How does a binder hold on to a surface that is oily in one place and charged right beside it? This site, on a BrnT family toxin from an Acidobacteriota bacterium, mixes aromatic rings and aliphatic side chains with acidic groups and polar backbone. The binder, a nanobody, has to cover the nonpolar parts without stripping water from polar groups that then find no partner.

Target sequence: MFRWDESKREKVIAEHGVDFAGIEDVFDDPFGVYYDDFNHSGEEMRYAVIGKTARYGLVILIFSAQGEEIRFITARRAEKWMVKKYERQRKRY

Starting nanobody: QVQLQESGGGLVQPGGSLRLSCAASGTPNAFRVAGWYRQAPGKERELVASIVIGLPGKYAESVEGRFTISRDNVKNTLYLQMNSLKPEDTAMYYCRDWVSGSWGQGTQVTVSS

Co-folded model of the target and the binder:
């Protein structure tokens, strides 16, 4: 279901203070905002979701959806402009 | 626990159309990341269409332009509209909710030559 590279998980914790294992609930946020992750070529399509997590509040997760799994690529807490995008979408609902 | 049930399969002539449905229960918000797969006898299951909520669907080359994936938030249902069907589209079709990891039981599509 959800996968990630363990060495990348450790790197993201060290660099961003966010653990992949602690953000799977980003997909439960009914107000999550999804984007194609532009400028990636090749066979793997990447996406971004900005959504709420219990552990970290609002985060951005970059993931791929290929084959039968969602693979986490990188994640961090949302920046100010991401918060504004999230709030704009929530108001439309 | 999310459960999925496909329907809408059947026997159809080449050039015909079918609409598959996949109804979800156990969650009000299924199919935020989802896909339709098919498996022909003796072959591996292959992804034919996928969707991420709010974004256009993606398709295998073999079905591009003929199949359309969509979802209905109110009915909590994923659809696959299949047009211009060919004998090589004959397979068991499965839906999947990628977030929960749930699979449906499958619905048979048979396109007679």
């Amino acid at each position: 279901m959800f996968r990630w590279d363990e060495s990348k998980r450790e790197k993201v914790i060290a660099e961003h203070g966010v653990d992949f294992a602690g953000i799977e609930d980003v997909f439960d946020d009914p107000f999550g905002v999804y984007y194609d992750d532009f400028n990636h070529s090749g066979e793997e399509m990447r996406y971004a979701v900005i959504g709420k997590t219990a552990r970290y509040g609002l985060v951005i997760l970059i993931f791929s959806a290929q084959g039968e799994e969602i693979r986490f690529i990188t994640a961090r807490r949302a920046e100010k402009w991401m918060v504004k995008k999230y709030e704009r979408q929530r108001k439309r609902y | 626990q999310v459960q999925l049930q496909e329907s809408g399969g059947g026997l159809v002539q080449p050039g015909g159309s079918l609409r598959l449905s996949c109804a979800a229960s156990g969650t009000p918000n299924a199919f935020r990341v989802a896909g339709w797969y098919r498996q022909a006898p003796g072959k591996e299951r292959e992804l034919v269409a996928s969707i991420v909520i709010g974004l256009p669907g993606k398709y295998a080359e073999s079905v591009e332009g003929r199949f359309t994936i969509s979802r209905d938030n109110v009915k909590n249902t994923l659809y696959l509209q299949m047009n211009s069907l060919k004998p090589e589209d004959t397979a068991m079709y499965y839906c999947r909710d990628w977030v929960s990891g749930s699979w449906g039981q499958g619905t048979q599509v048979t396109v007679s030559s």

Residues are numbered sequentially along each chain, not by an antibody scheme. All structures and all shifts in binding described here are computed, and none has been checked by experiment. Each mutant is compared with the parent sequence, meaning the best design up to that point.

What happens with R32S, in the nanobody's CDR1? Predicted binding is reduced. Serine keeps the hydrogen bond that arginine makes to the backbone of target F27, so that bond alone does not explain the difference. Elsewhere, binder V99 gains a contact with target F2, while binder Y37 stops packing against target G67. The shorter side chain may let the nanobody settle a little differently.

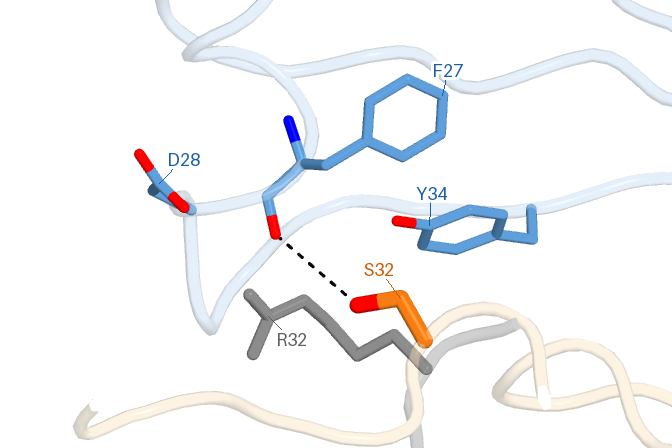
R32S near target F27, D28 and Y34, with the old side chain in gray, the new one in orange and target residues in blue. These views use one predicted model apiece and draw its polar contacts as dashes; the discussion ignores those that don't recur across predictions.

How does the neighboring edit V33W fare? This mutant is a far poorer predicted binder. The original valine rests against target F63 and I70, a nonpolar patch, whereas the tryptophan mutant has no reliable modelled placement. Both residues are hydrophobic, so the likely trouble is fitting a double ring into the space that valine occupies.

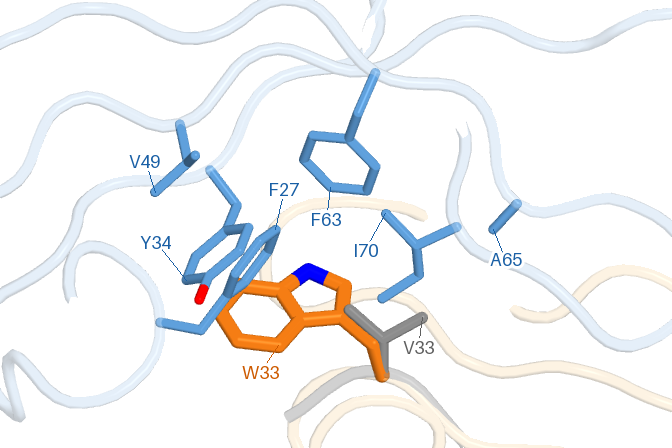
V33W laid onto the earlier design's pose, with target F27, Y34, V49, F63, A65 and I70.

What does I53L do in CDR2? It is predicted to destabilize the complex severely. Isoleucine lies against the ring of target Y34, and with leucine the binding arrangement becomes uncertain. The two are isomers, but isoleucine branches closer to the backbone, which may matter for meeting the ring or shaping the loop. The contacts alone do not account for so large an effect.

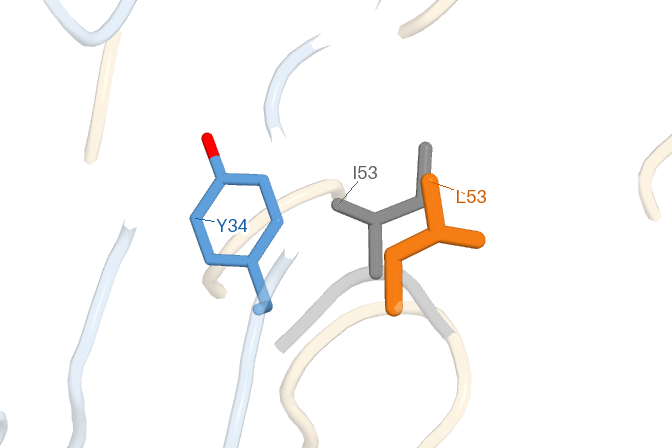
I53L beside target Y34.

And V99A, in CDR3? Predicted binding is sharply reduced. Valine touches the ring of target F27, and the alanine mutant yields no trustworthy model of the complex. Trimming the side chain to a methyl group probably leaves too little nonpolar surface to reach that ring.

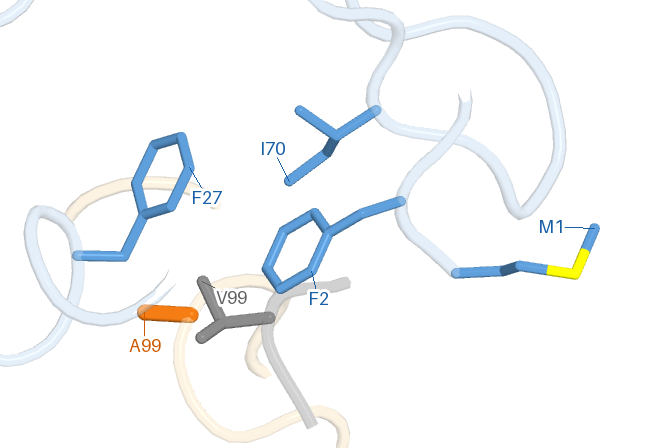
V99A with target M1, F2, F27 and I70.

What comes of K58F, in CDR2? The mutant is a poorer predicted binder. Phenylalanine lies against target M45, just as lysine does, and adds no new partner. With target D36 and Y47 nearby, a side chain lacking any polar group may be a poor match for this spot.

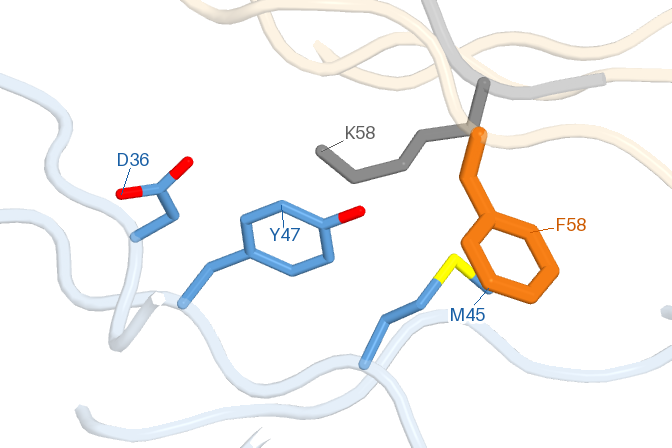
K58F with target D36, M45 and Y47.

Does S100T, in CDR3, make a difference? Predicted binding is essentially unchanged. Serine has no consistent contact with the target, and threonine only grazes target M1. An extra methyl group at the rim of the interface seems to bury too little to count, and the parent sequence keeps serine.

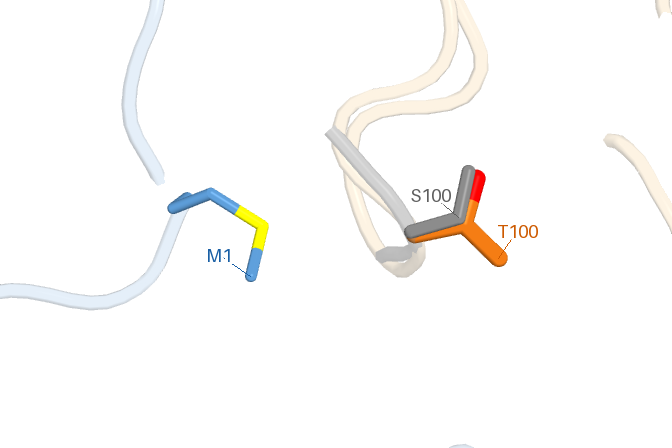
S100T near target M1.

Back in CDR1, what is the effect of V33I? Predicted binding stays about level. Valine meets target F63 and I70, while isoleucine meets F27, Y34 and F63, trading one set of nonpolar neighbors for another. This patch apparently accepts one more carbon, though not the bulk of tryptophan. With no clear gain, valine stays.

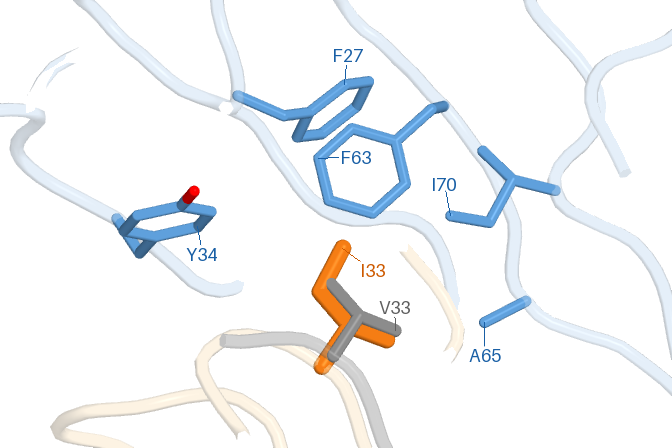
V33I among target F27, Y34, F63, A65 and I70.

What about L55I, in CDR2? The mutant and the parent sequence are comparable predicted binders. Isoleucine covers the same stretch of target strands as leucine, touching Y34, Y35, D36 and Y47. In contrast to binder position 53, the location of the branch seems to matter little here. The edit is not carried forward.

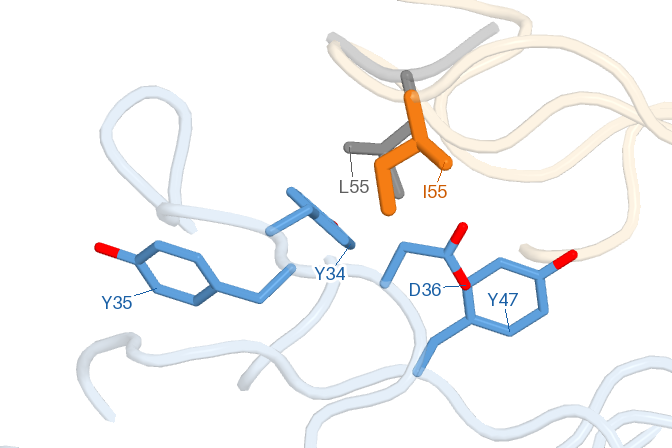
L55I with target Y34, Y35, D36 and Y47.

How does the same position respond to L55W? The edit is predicted to destabilize the complex greatly. Leucine's fit against the target's tyrosines and D36 gives way to a complex that cannot be modelled with confidence. An aromatic ring can stack with tyrosine in principle, but this one is probably too broad and rigid for the space.

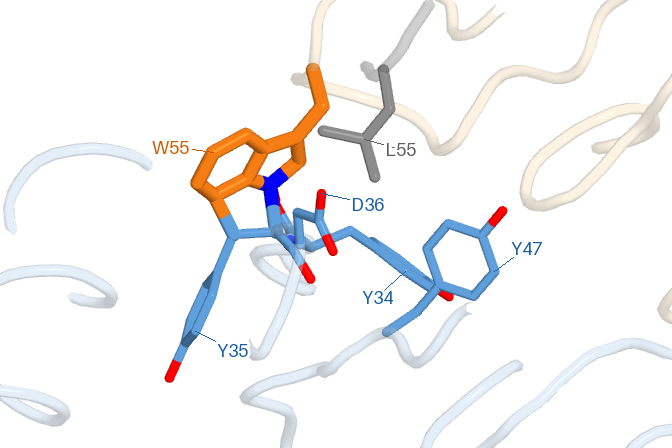
L55W with target Y34, Y35, D36 and Y47.

And to L55R? Predicted binding is again heavily reduced. Arginine could in principle pair with target D36, which leucine only touches, but no dependable binding mode emerges. A long, charged side chain may be hard to accommodate among the tyrosines. Taken together, the mutants here suggest a need for a medium-sized aliphatic residue.

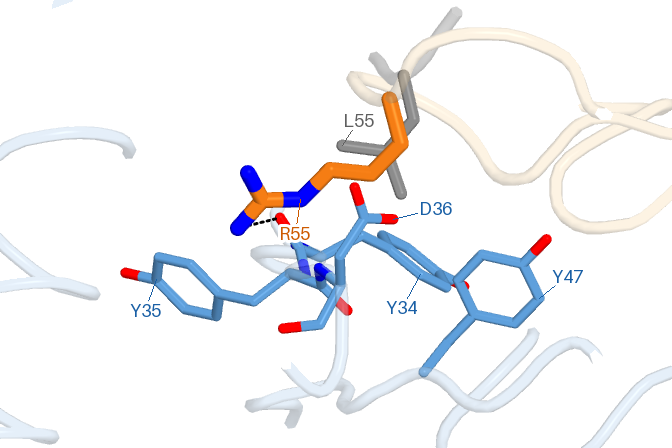
L55R with target Y34, Y35, D36 and Y47.

What does R32G do to the CDR1 contact? It gives a much poorer predicted binder. Arginine hydrogen-bonds to the backbone of target F27, as serine also does, but the glycine mutant cannot be placed reliably. Glycine has no side chain to offer and makes a loop more flexible, either of which could explain why it fares worse than serine.

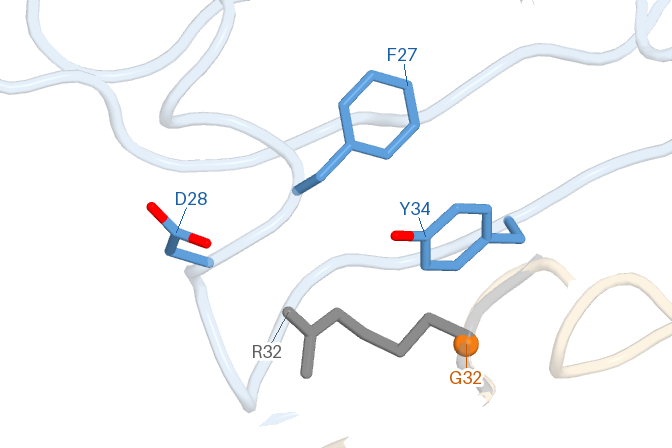
R32G laid onto the earlier design's pose, with target F27, D28 and Y34.

What is the result of K58R, in CDR2? Predicted binding is improved. Lysine touches only target M45. Arginine keeps that contact, forms a salt bridge with target D36, hydrogen-bonds to target Y47, and lies against both that ring and target F38. The charge is the same, so the advantage plausibly comes from the longer reach and flat guanidinium group, which can serve several partners at once. This mutant becomes the parent sequence.

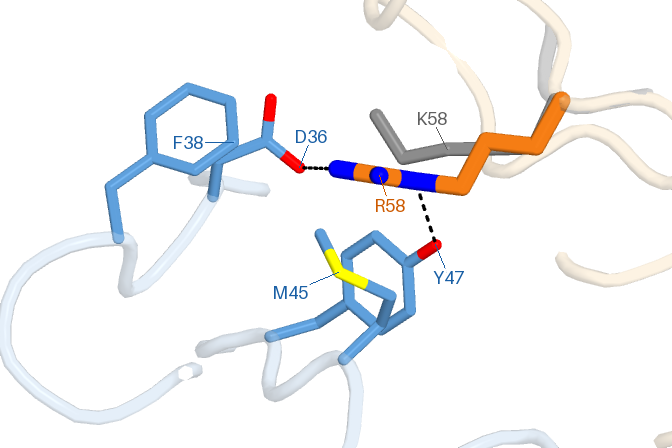
K58R with target D36, F38, M45 and Y47.

With R58 in place, how does W98L in CDR3 fare? It is predicted to stabilize the complex. Tryptophan spreads over target A65, Q66, G67, E69 and I70. Leucine gives up Q66 and G67, keeps the others and picks up E68, while the main-chain hydrogen bond to target M1 survives. Binder V33 also gains a contact with target F27. The smaller side chain may let the nanobody sit more snugly against this target loop. The parent sequence now carries K58R/W98L.

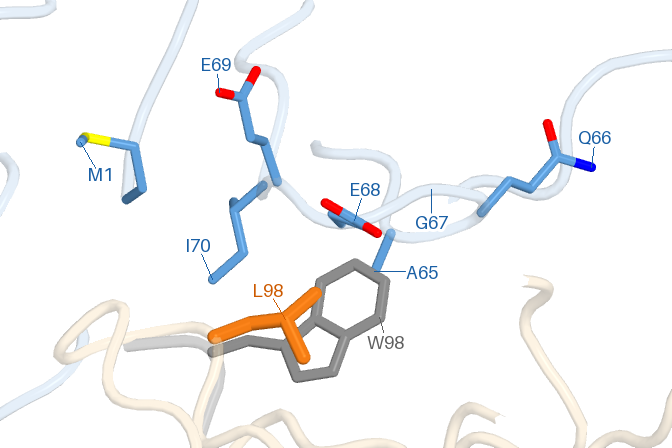
W98L with target M1 and the loop from A65 to I70.

Next door, what does V99F bring? Predicted binding is greatly reduced. In the parent sequence, valine touches target F27 and shares a main-chain hydrogen bond with target M1, but with phenylalanine the modelled complex is no longer convincing. The ring probably crowds this corner. Since alanine also fares badly, the position appears to need something close to valine's size.

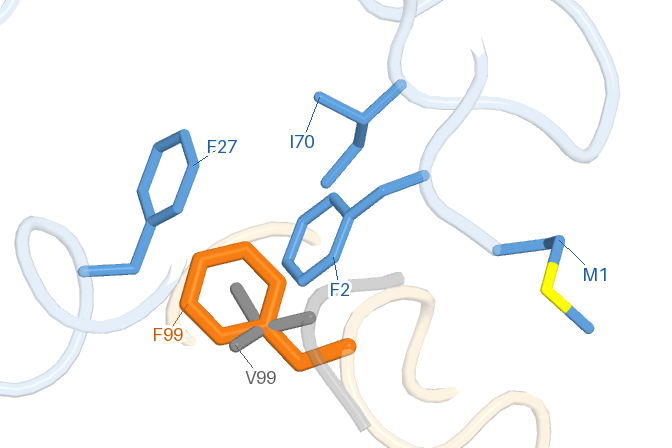
V99F with target M1, F2, F27 and I70.

How does V52R play out in CDR2? The mutant is a far poorer predicted binder. Valine sits against target Y34 and Y47, and the arginine mutant has no well-defined position on the target. As at binder position 55, a long, charged group probably fits badly where a compact nonpolar one meets these rings, although this edit cannot separate size from charge.

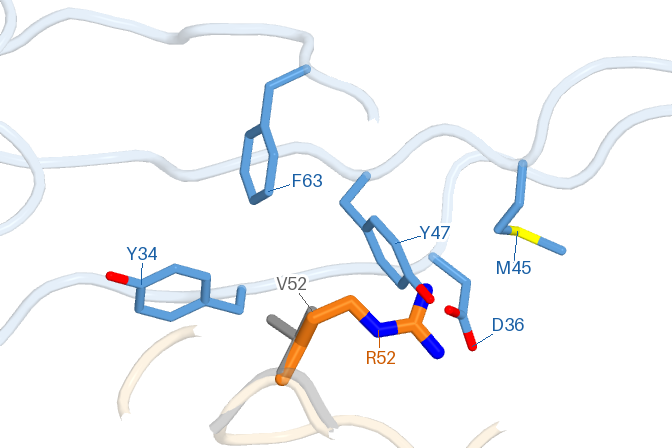
V52R laid onto the earlier design's pose, with target Y34, D36, M45, Y47 and F63.

What follows from R58Y? Predicted binding is roughly unchanged. Tyrosine loses arginine's salt bridge to target D36 and hydrogen bond to target Y47, but keeps M45 and both touches and hydrogen-bonds to target Q66. Binder V52 also gains a contact with target F63. The salt bridge thus looks replaceable. Given the results with lysine and phenylalanine, what seems to count is a polar tip that actually reaches a partner. The parent sequence retains arginine.

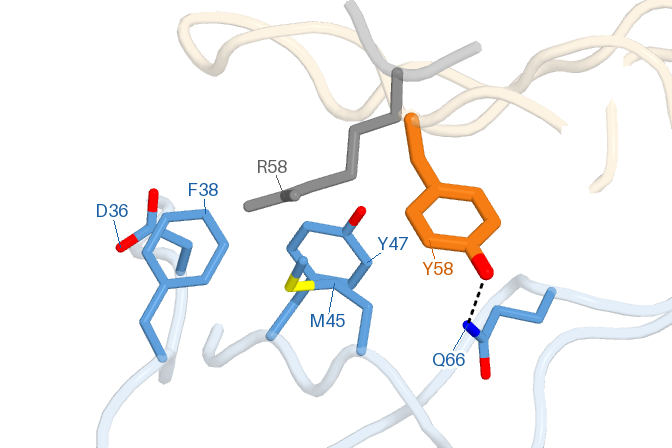
R58Y with target D36, F38, M45, Y47 and Q66.

Does P56K, in CDR2, alter the picture? It leaves predicted binding much as it was. Proline only brushes target D36, and lysine makes no lasting contact, though binder R58 gains packing against target Y47. A positive charge near an acidic residue seems to offer little unless the two pair up. The edit is not kept.

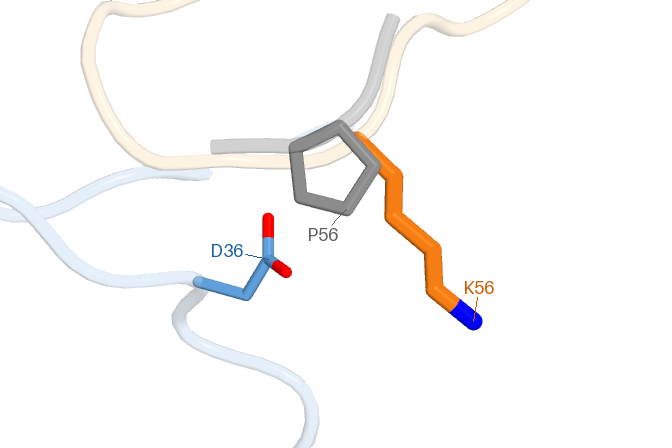
P56K near target D36.

Which design comes out best overall? It is K58R/W98L, a far better predicted binder than the starting nanobody, with a confidently modelled interface.

Final nanobody: QVQLQESGGGLVQPGGSLRLSCAASGTPNAFRVAGWYRQAPGKERELVASIVIGLPGRYAESVEGRFTISRDNVKNTLYLQMNSLKPEDTAMYYCRDLVSGSWGQGTQVTVSS

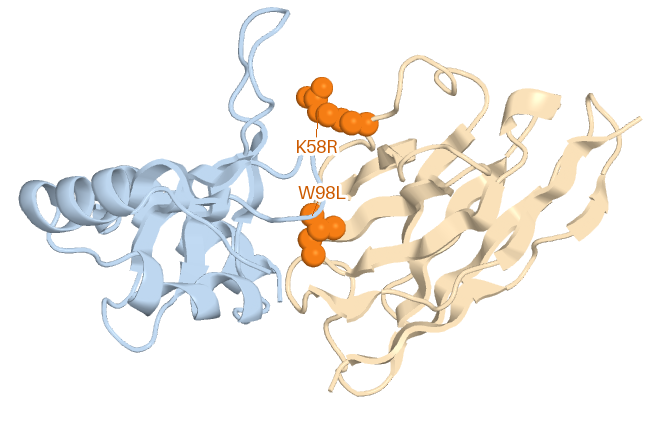
The whole final complex, with the target in pale blue, the binder in pale orange and the side chains changed by K58R/W98L as orange spheres.

So what does this target want from a binder? The predictions favor compact aliphatic side chains against its nonpolar patches. Binder V52, I53 and L55 gather around target Y34, with V52 and L55 also reaching Y47. Binder V33 covers target F27, F63 and I70, and binder V99 meets F27. Isoleucine is tolerated at 33 and 55, but 53 prefers isoleucine to leucine and 99 prefers valine to either alanine or phenylalanine. At 98, leucine is favored over tryptophan along the target loop from A65 to I70.

Around these patches, the predictions favor polar groups with definite partners. Binder position 58 does best with arginine reaching target D36 and Y47, or about equally with tyrosine reaching Q66, and position 32 does best with arginine bonded to the backbone of target F27. Binder residues 98 and 99 make main-chain hydrogen bonds with target M1. Binder Y37, R45, R96 and W103 surround target E68, and binder L47 touches target Q66, although no mutant tests these contacts.

The models argue against large aromatic rings at binder positions 33, 55 and 99, arginine at 52 or 55, phenylalanine at 58, and cutting back the side chains at 32 or 99. The edits tried at rim positions 56 and 100 make little difference to predicted binding.